Biochemist: What is the target?

Structural biologist: A DUF2218 domain-containing protein from Alphaproteobacteria, possibly just one domain of it. The site spans helices and neighbouring loops, mixing arginines and histidines with hydrophobic side chains.

Biochemist: The target sequence is: MPASVARVAMEQPRRYLGQLCRHFAHRLPVTLAETSGSIAFPAGTCALAAEGDVLALRIEAADPAALPGLEDVVARHLLRFAFRDPPEVSWAREAG

The starting binder, a nanobody, is: EVQLVESGGGLVQAGGSLRLSCVASGIITDNSLLAWYRQPPGNERDWVATILGGGTIYADSVKGRFTVSRDNAKNTLYLQMNSLEPEDTATYYCWDDDRRIWGQGTLVTVSS

How do they meet?

Structural biologist: All the structures and binding effects here are computed, not measured, and may be mistaken. Numbering runs sequentially along each chain, without an antibody scheme. The binder's CDR1 reaches target Phe24, Arg27, Asp72 and Arg76, CDR2 lies by Pro29, Pro42 and Val73, and CDR3 meets His23, Arg27, Arg76, His77 and Arg80. Framework residues also contact target Arg27.

Biochemist: What would you expect from changing the binder's leucine 52 to isoleucine?

Structural biologist: Stronger binding, probably. This CDR2 side chain gives up target Phe41 but stays against Pro42 and Val73. Elsewhere, binder Asn31 gains a hydrogen bond to the target's Gly69 backbone and binder Asp98 a salt bridge to Arg80, although binder Arg100 draws away from Arg80. The different branching may seat the binder better. This variant becomes the template.

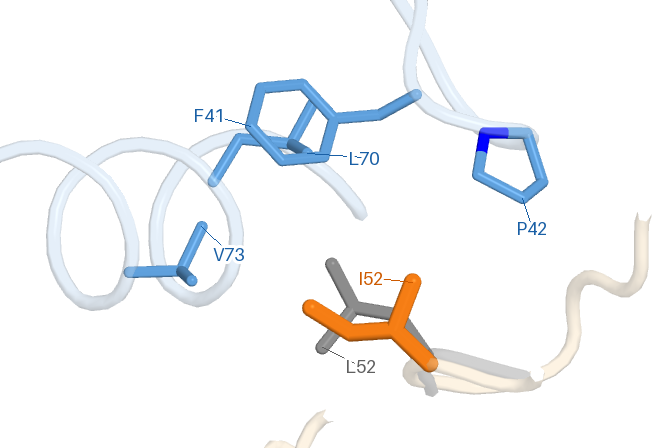
Leucine 52 to isoleucine near target Phe41, Pro42, Leu70 and Val73, with the old side chain gray, the new orange and the target blue. Dashes in these pictures mark polar contacts in a single prediction; some don't hold up in repeat predictions, and the text doesn't count them.

Biochemist: Does leucine 33 to methionine improve binding?

Structural biologist: No, predicted binding is much worse. Leu33, in CDR1, rests against target Phe24 and Arg27, and the variant has no reliable placement. Methionine is also hydrophobic, so leucine's particular shape may matter.

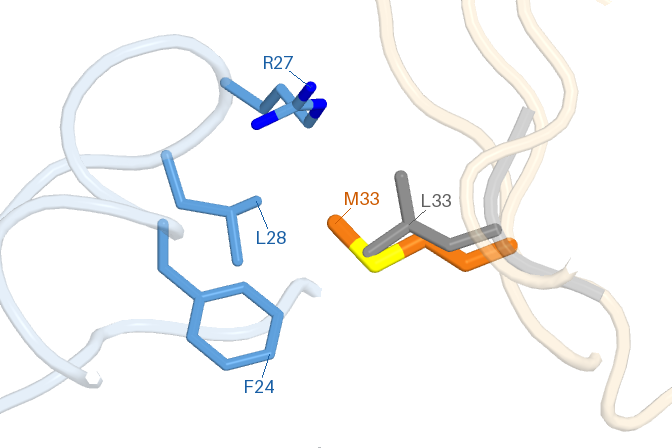
Leucine 33 to methionine, with target Phe24, Arg27 and Leu28.

Biochemist: Assume we change glycine 55 to lysine. Is binding predicted to drop?

Structural biologist: Yes, sharply, and the binder's position becomes uncertain. Gly55, in CDR2, only grazes target Pro42, which explains little. Perhaps the loop needs glycine's backbone freedom.

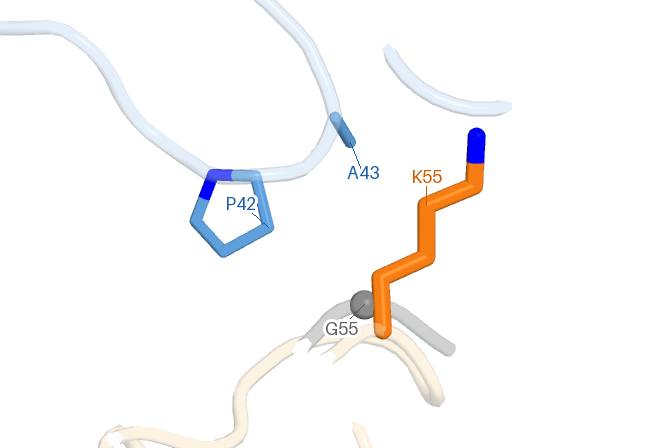
Glycine 55 to lysine, beside target Pro42 and Ala43.

Biochemist: What's the verdict on aspartate 98 to leucine?

Structural biologist: Unfavourable, with far weaker predicted binding and no dependable complex. In the template, this CDR3 aspartate forms salt bridges with target Arg76 and Arg80. Leucine cannot pair with those positive charges, which probably contributes.

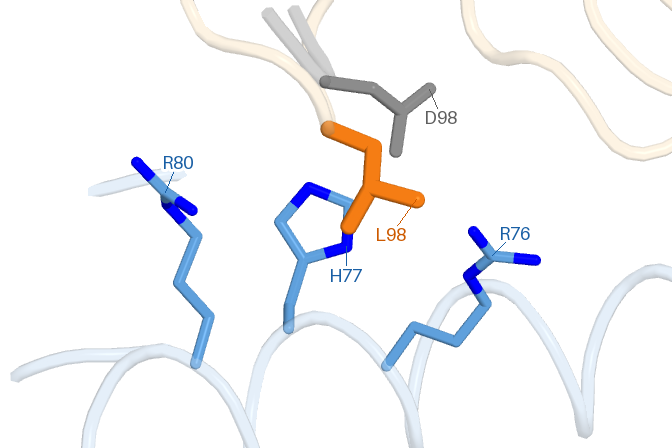
Aspartate 98 to leucine, with target Arg76, His77 and Arg80.

Biochemist: Describe the change in predicted affinity from isoleucine 57 to phenylalanine.

Structural biologist: It falls steeply. Ile57, in CDR2, lies against target Pro29 and Pro42, whereas the variant finds no convincing fit. A rigid aromatic ring may be too bulky beside those prolines.

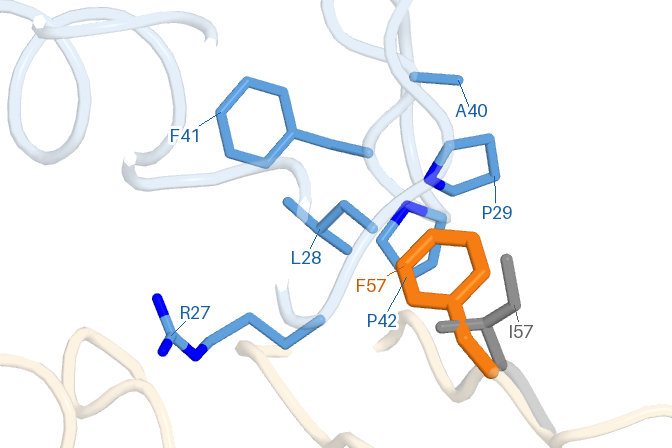
Isoleucine 57 to phenylalanine, laid onto the earlier design's pose, near target Arg27, Leu28, Pro29, Phe41 and Pro42.

Biochemist: With isoleucine 52 to glycine and threonine 56 to phenylalanine together, would the complex be more or less stable?

Structural biologist: Much less stable, by prediction, with no trustworthy arrangement. Glycine removes the side chain covering target Pro42 and Val73, while phenylalanine adds bulk where Thr56 merely brushes Pro42. Either CDR2 substitution could be responsible.

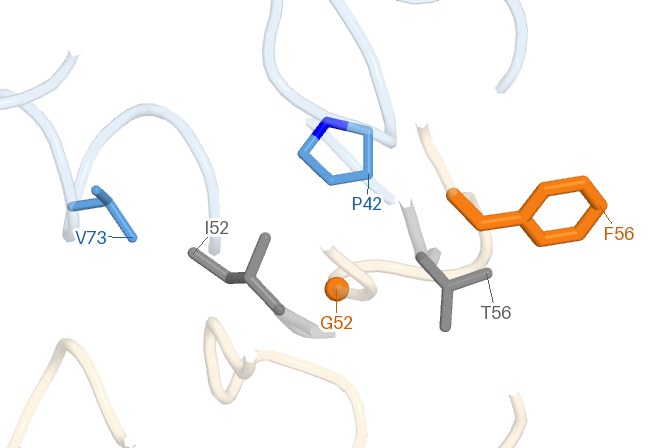
Isoleucine 52 to glycine and threonine 56 to phenylalanine, with target Pro42 and Val73.

Biochemist: What would you expect from aspartate 97 to glutamate plus arginine 100 to isoleucine?

Structural biologist: Far weaker binding, likely, and the docking is uncertain. In CDR3, Asp97 hydrogen-bonds to target His23 and His77 and forms a salt bridge with Arg27, while Arg100 hardly reaches target Arg80 and Phe81. Glutamate's extra carbon could misplace the charge, but the two effects can't be separated.

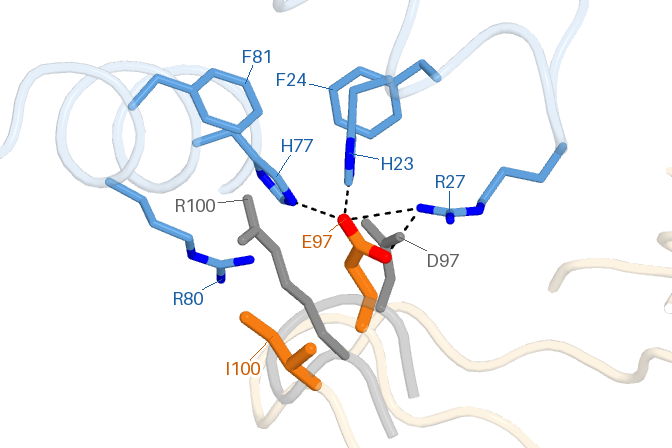
Aspartate 97 to glutamate and arginine 100 to isoleucine, with target His23, Arg27, His77, Arg80 and Phe81.

Biochemist: Does leucine 33 to isoleucine improve binding?

Structural biologist: No, it is predicted to be much worse, without a credible bound position. Isoleucine is the same size but branches nearer the backbone, which may spoil the fit against target Phe24 and Arg27.

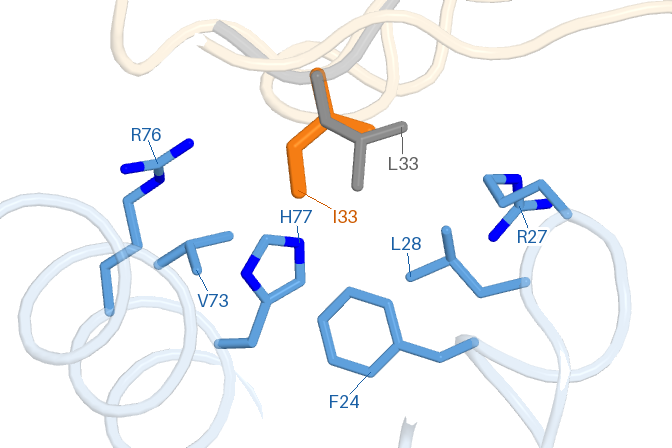
Leucine 33 to isoleucine, laid onto the earlier design's pose, near target Phe24, Arg27, Leu28 and Val73.

Biochemist: Assume we change aspartate 98 to glutamate. Is binding predicted to drop?

Structural biologist: Yes, heavily, and no clear binding mode emerges. The negative charge remains, so the pairing with target Arg76 and Arg80 apparently depends on aspartate's shorter reach as well.

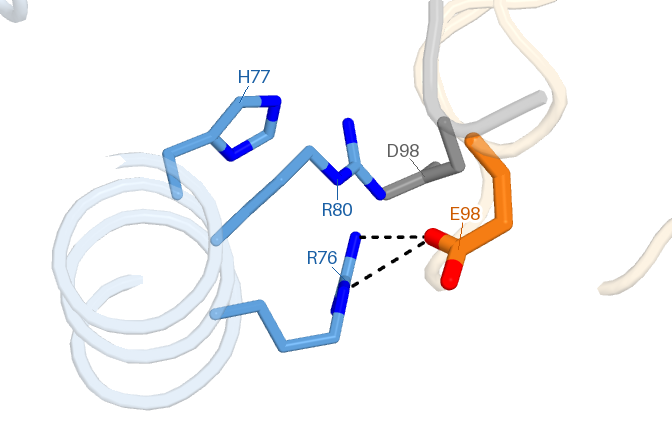
Aspartate 98 to glutamate, with target Arg76, His77 and Arg80.

Biochemist: What's the verdict on serine 32 to tyrosine?

Structural biologist: Unfavourable, with weaker predicted binding and an unreliable placement. Ser32, in CDR1, only skims target Arg76, so there is little contact to lose. A large ring might crowd the loop.

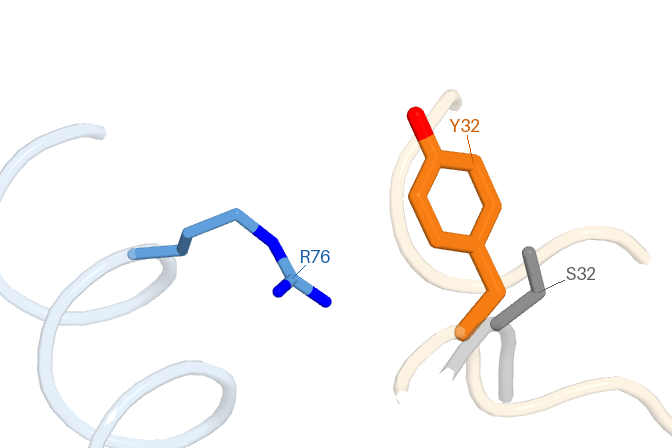
Serine 32 to tyrosine, beside target Arg76.

Biochemist: Describe the change in predicted affinity from serine 32 to threonine together with arginine 100 to glutamate.

Structural biologist: It rises greatly. Thr32 just grazes target Arg76, as serine does. Glu100 replaces a positive charge near target Arg80 with a negative one, lying against that arginine and forming a salt bridge. Binder Asp97 gains a backbone hydrogen bond to Arg80 but loses some packing against Arg27, and binder Asp98 loses its Arg80 salt bridge while settling against Arg76. The charge reversal is a plausible cause, though neither substitution appears alone. Both go into the new template.

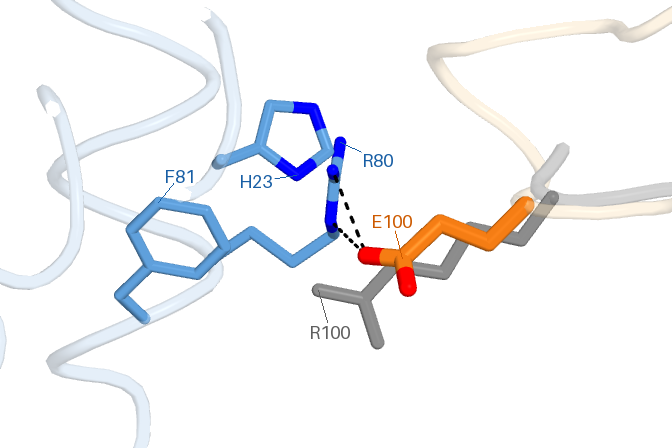
Arginine 100 to glutamate, with target His23, Arg80 and Phe81.

Biochemist: With leucine 33 to valine and threonine 50 to proline, would the complex be more or less stable?

Structural biologist: Far less stable, the prediction says, with no settled orientation. Leu33 now contacts target Phe24, Arg27 and Leu28, and valine is shorter. Proline lacks the hydroxyl that lets Thr50, in CDR2, hydrogen-bond to the target's Arg27 backbone. Either loss might suffice.

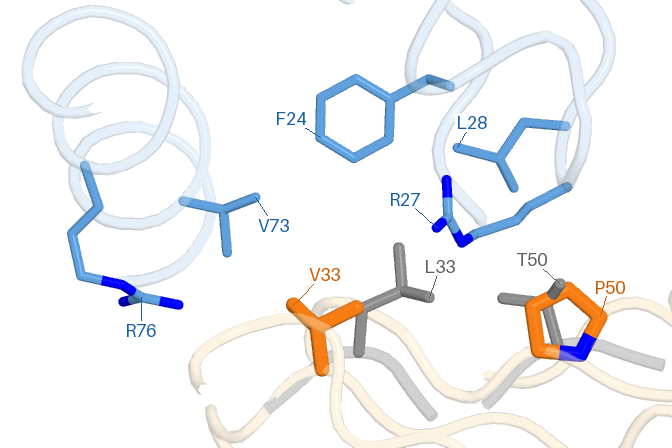
Leucine 33 to valine and threonine 50 to proline, near target Phe24, Arg27 and Leu28.

Biochemist: What would you expect from leucine 33 to glutamine?

Structural biologist: Much weaker binding, probably, and the variant can't be placed with confidence. Glutamine loses leucine's shape and brings a polar amide to target Phe24 and Leu28, whose side chains offer no hydrogen bonds.

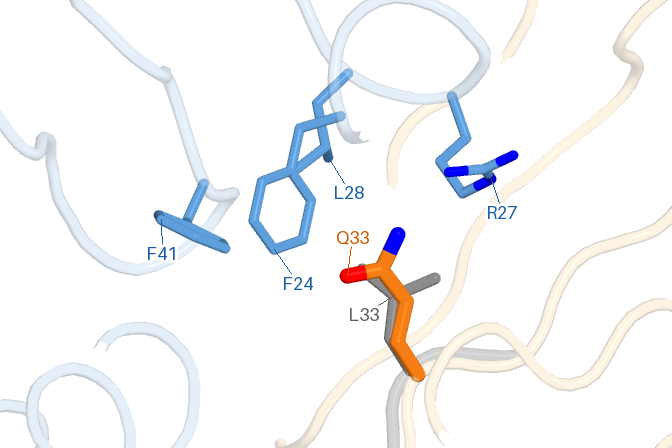
Leucine 33 to glutamine, laid onto the earlier design's pose, with target Phe24, Arg27, Leu28 and Phe41.

Biochemist: Does asparagine 31 to tyrosine, combined with threonine 50 to leucine, improve binding?

Structural biologist: No, predicted binding is far worse and the geometry doubtful. Asn31, in CDR1, hydrogen-bonds to target Asp72 and the Gly69 backbone, and through its own backbone to Arg76. Tyrosine may be too large there, and leucine's side chain can't replace Thr50's bond to target Arg27. The blame can't be divided.

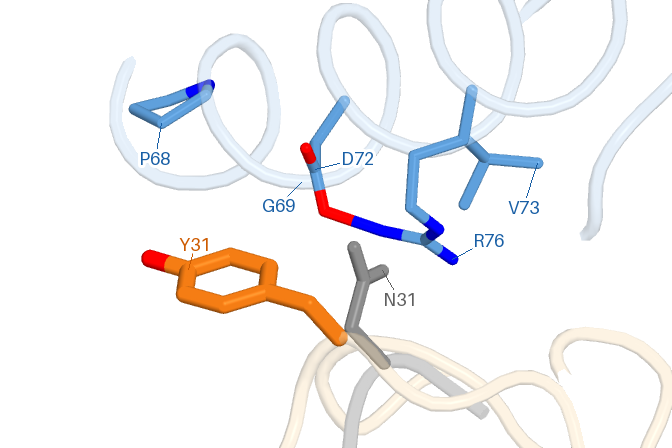
Asparagine 31 to tyrosine, near target Gly69, Asp72, Val73 and Arg76.

Biochemist: Assume we change aspartate 98 to valine. Is binding predicted to drop?

Structural biologist: Yes, a great deal, leaving no well-defined complex. The template's Asp98 has a salt bridge to target Arg76 and a backbone hydrogen bond to Arg80. Valine is compact but uncharged, so small size alone seems insufficient.

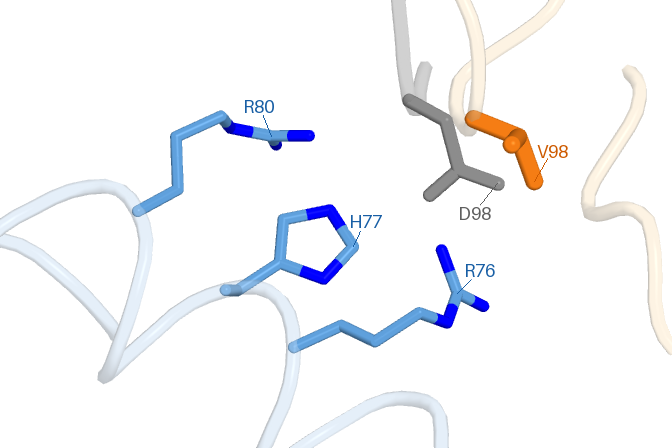
Aspartate 98 to valine, with target Arg76, His77 and Arg80.

Biochemist: What's the verdict on aspartate 98 to tyrosine?

Structural biologist: Unfavourable, with much weaker predicted binding. Tyrosine still leans on target Arg76, but the salt bridge and the backbone bond to Arg80 disappear. Binder Asn31 and Asp97 also lose hydrogen bonds, to Gly69 and Arg80 respectively, although Asp97 regains packing against Arg27. Packing seems a poor substitute for a well-placed charge.

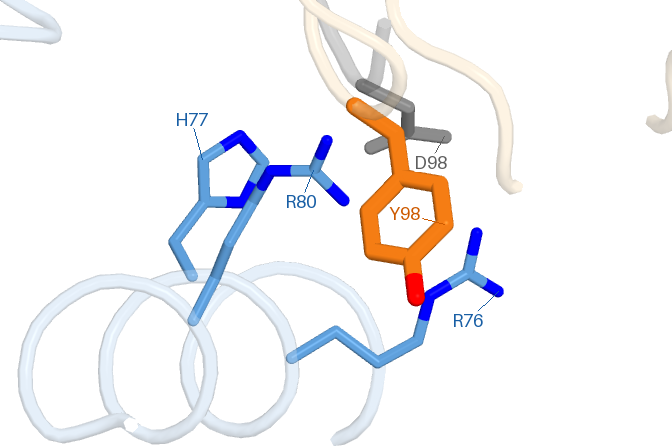
Aspartate 98 to tyrosine, with target Arg76, His77 and Arg80.

Biochemist: Describe the change in predicted affinity from leucine 33 to methionine on the current template.

Structural biologist: It falls sharply. This time methionine keeps leucine's contacts with target Phe24, Arg27 and Leu28, and binder Asp97 adds packing against Arg27, so the contacts don't explain the drop. Ordering a more flexible side chain may be costly.

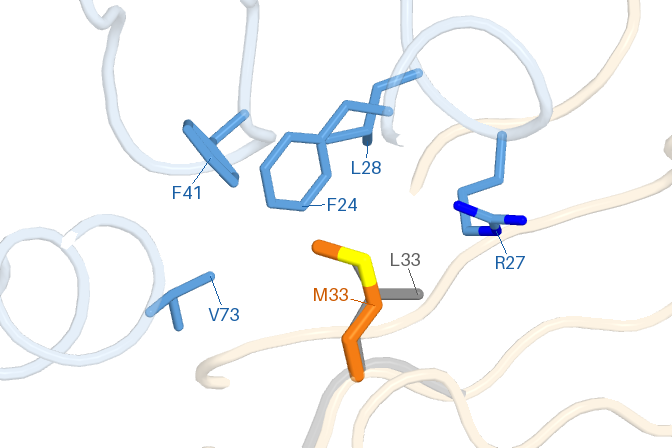
Leucine 33 to methionine, with target Phe24, Arg27, Leu28, Phe41 and Val73.

Biochemist: Which design comes out best overall?

Structural biologist: The one carrying serine 32 to threonine, leucine 52 to isoleucine and arginine 100 to glutamate. It is predicted to bind far better than the start, with a confidently modelled interface.

Its sequence is: EVQLVESGGGLVQAGGSLRLSCVASGIITDNTLLAWYRQPPGNERDWVATIIGGGTIYADSVKGRFTVSRDNAKNTLYLQMNSLEPEDTATYYCWDDDREIWGQGTLVTVSS

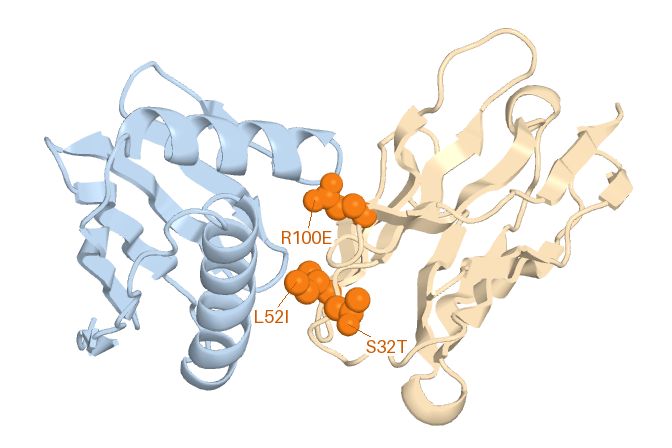
The whole final complex, with the target pale blue, the binder pale orange and the side chains that differ from the start as orange spheres.

Biochemist: So what does this target want from a binder?

Structural biologist: The predictions favour acidic CDR3 side chains facing its basic residues: binder Asp97 against target His23, Arg27 and His77, Asp98 against Arg76, and Glu100 against Arg80. Length seems to matter alongside charge, since even glutamate fares badly at 98.

They also favour closely fitting aliphatic residues: binder Leu33 against target Phe24, Arg27 and Leu28, Ile52 against Pro42 and Val73, and Ile57 against Pro29. Binder Asn31 and Thr50 supply hydrogen bonds, while framework Tyr37 and Trp47 and CDR3 Trp95 surround target Arg27, though none of these is varied alone.

On these predictions, avoid replacing the binder's Leu33 or Asp98, even conservatively, and avoid lysine at 55 or a large aromatic ring at 32 or 57.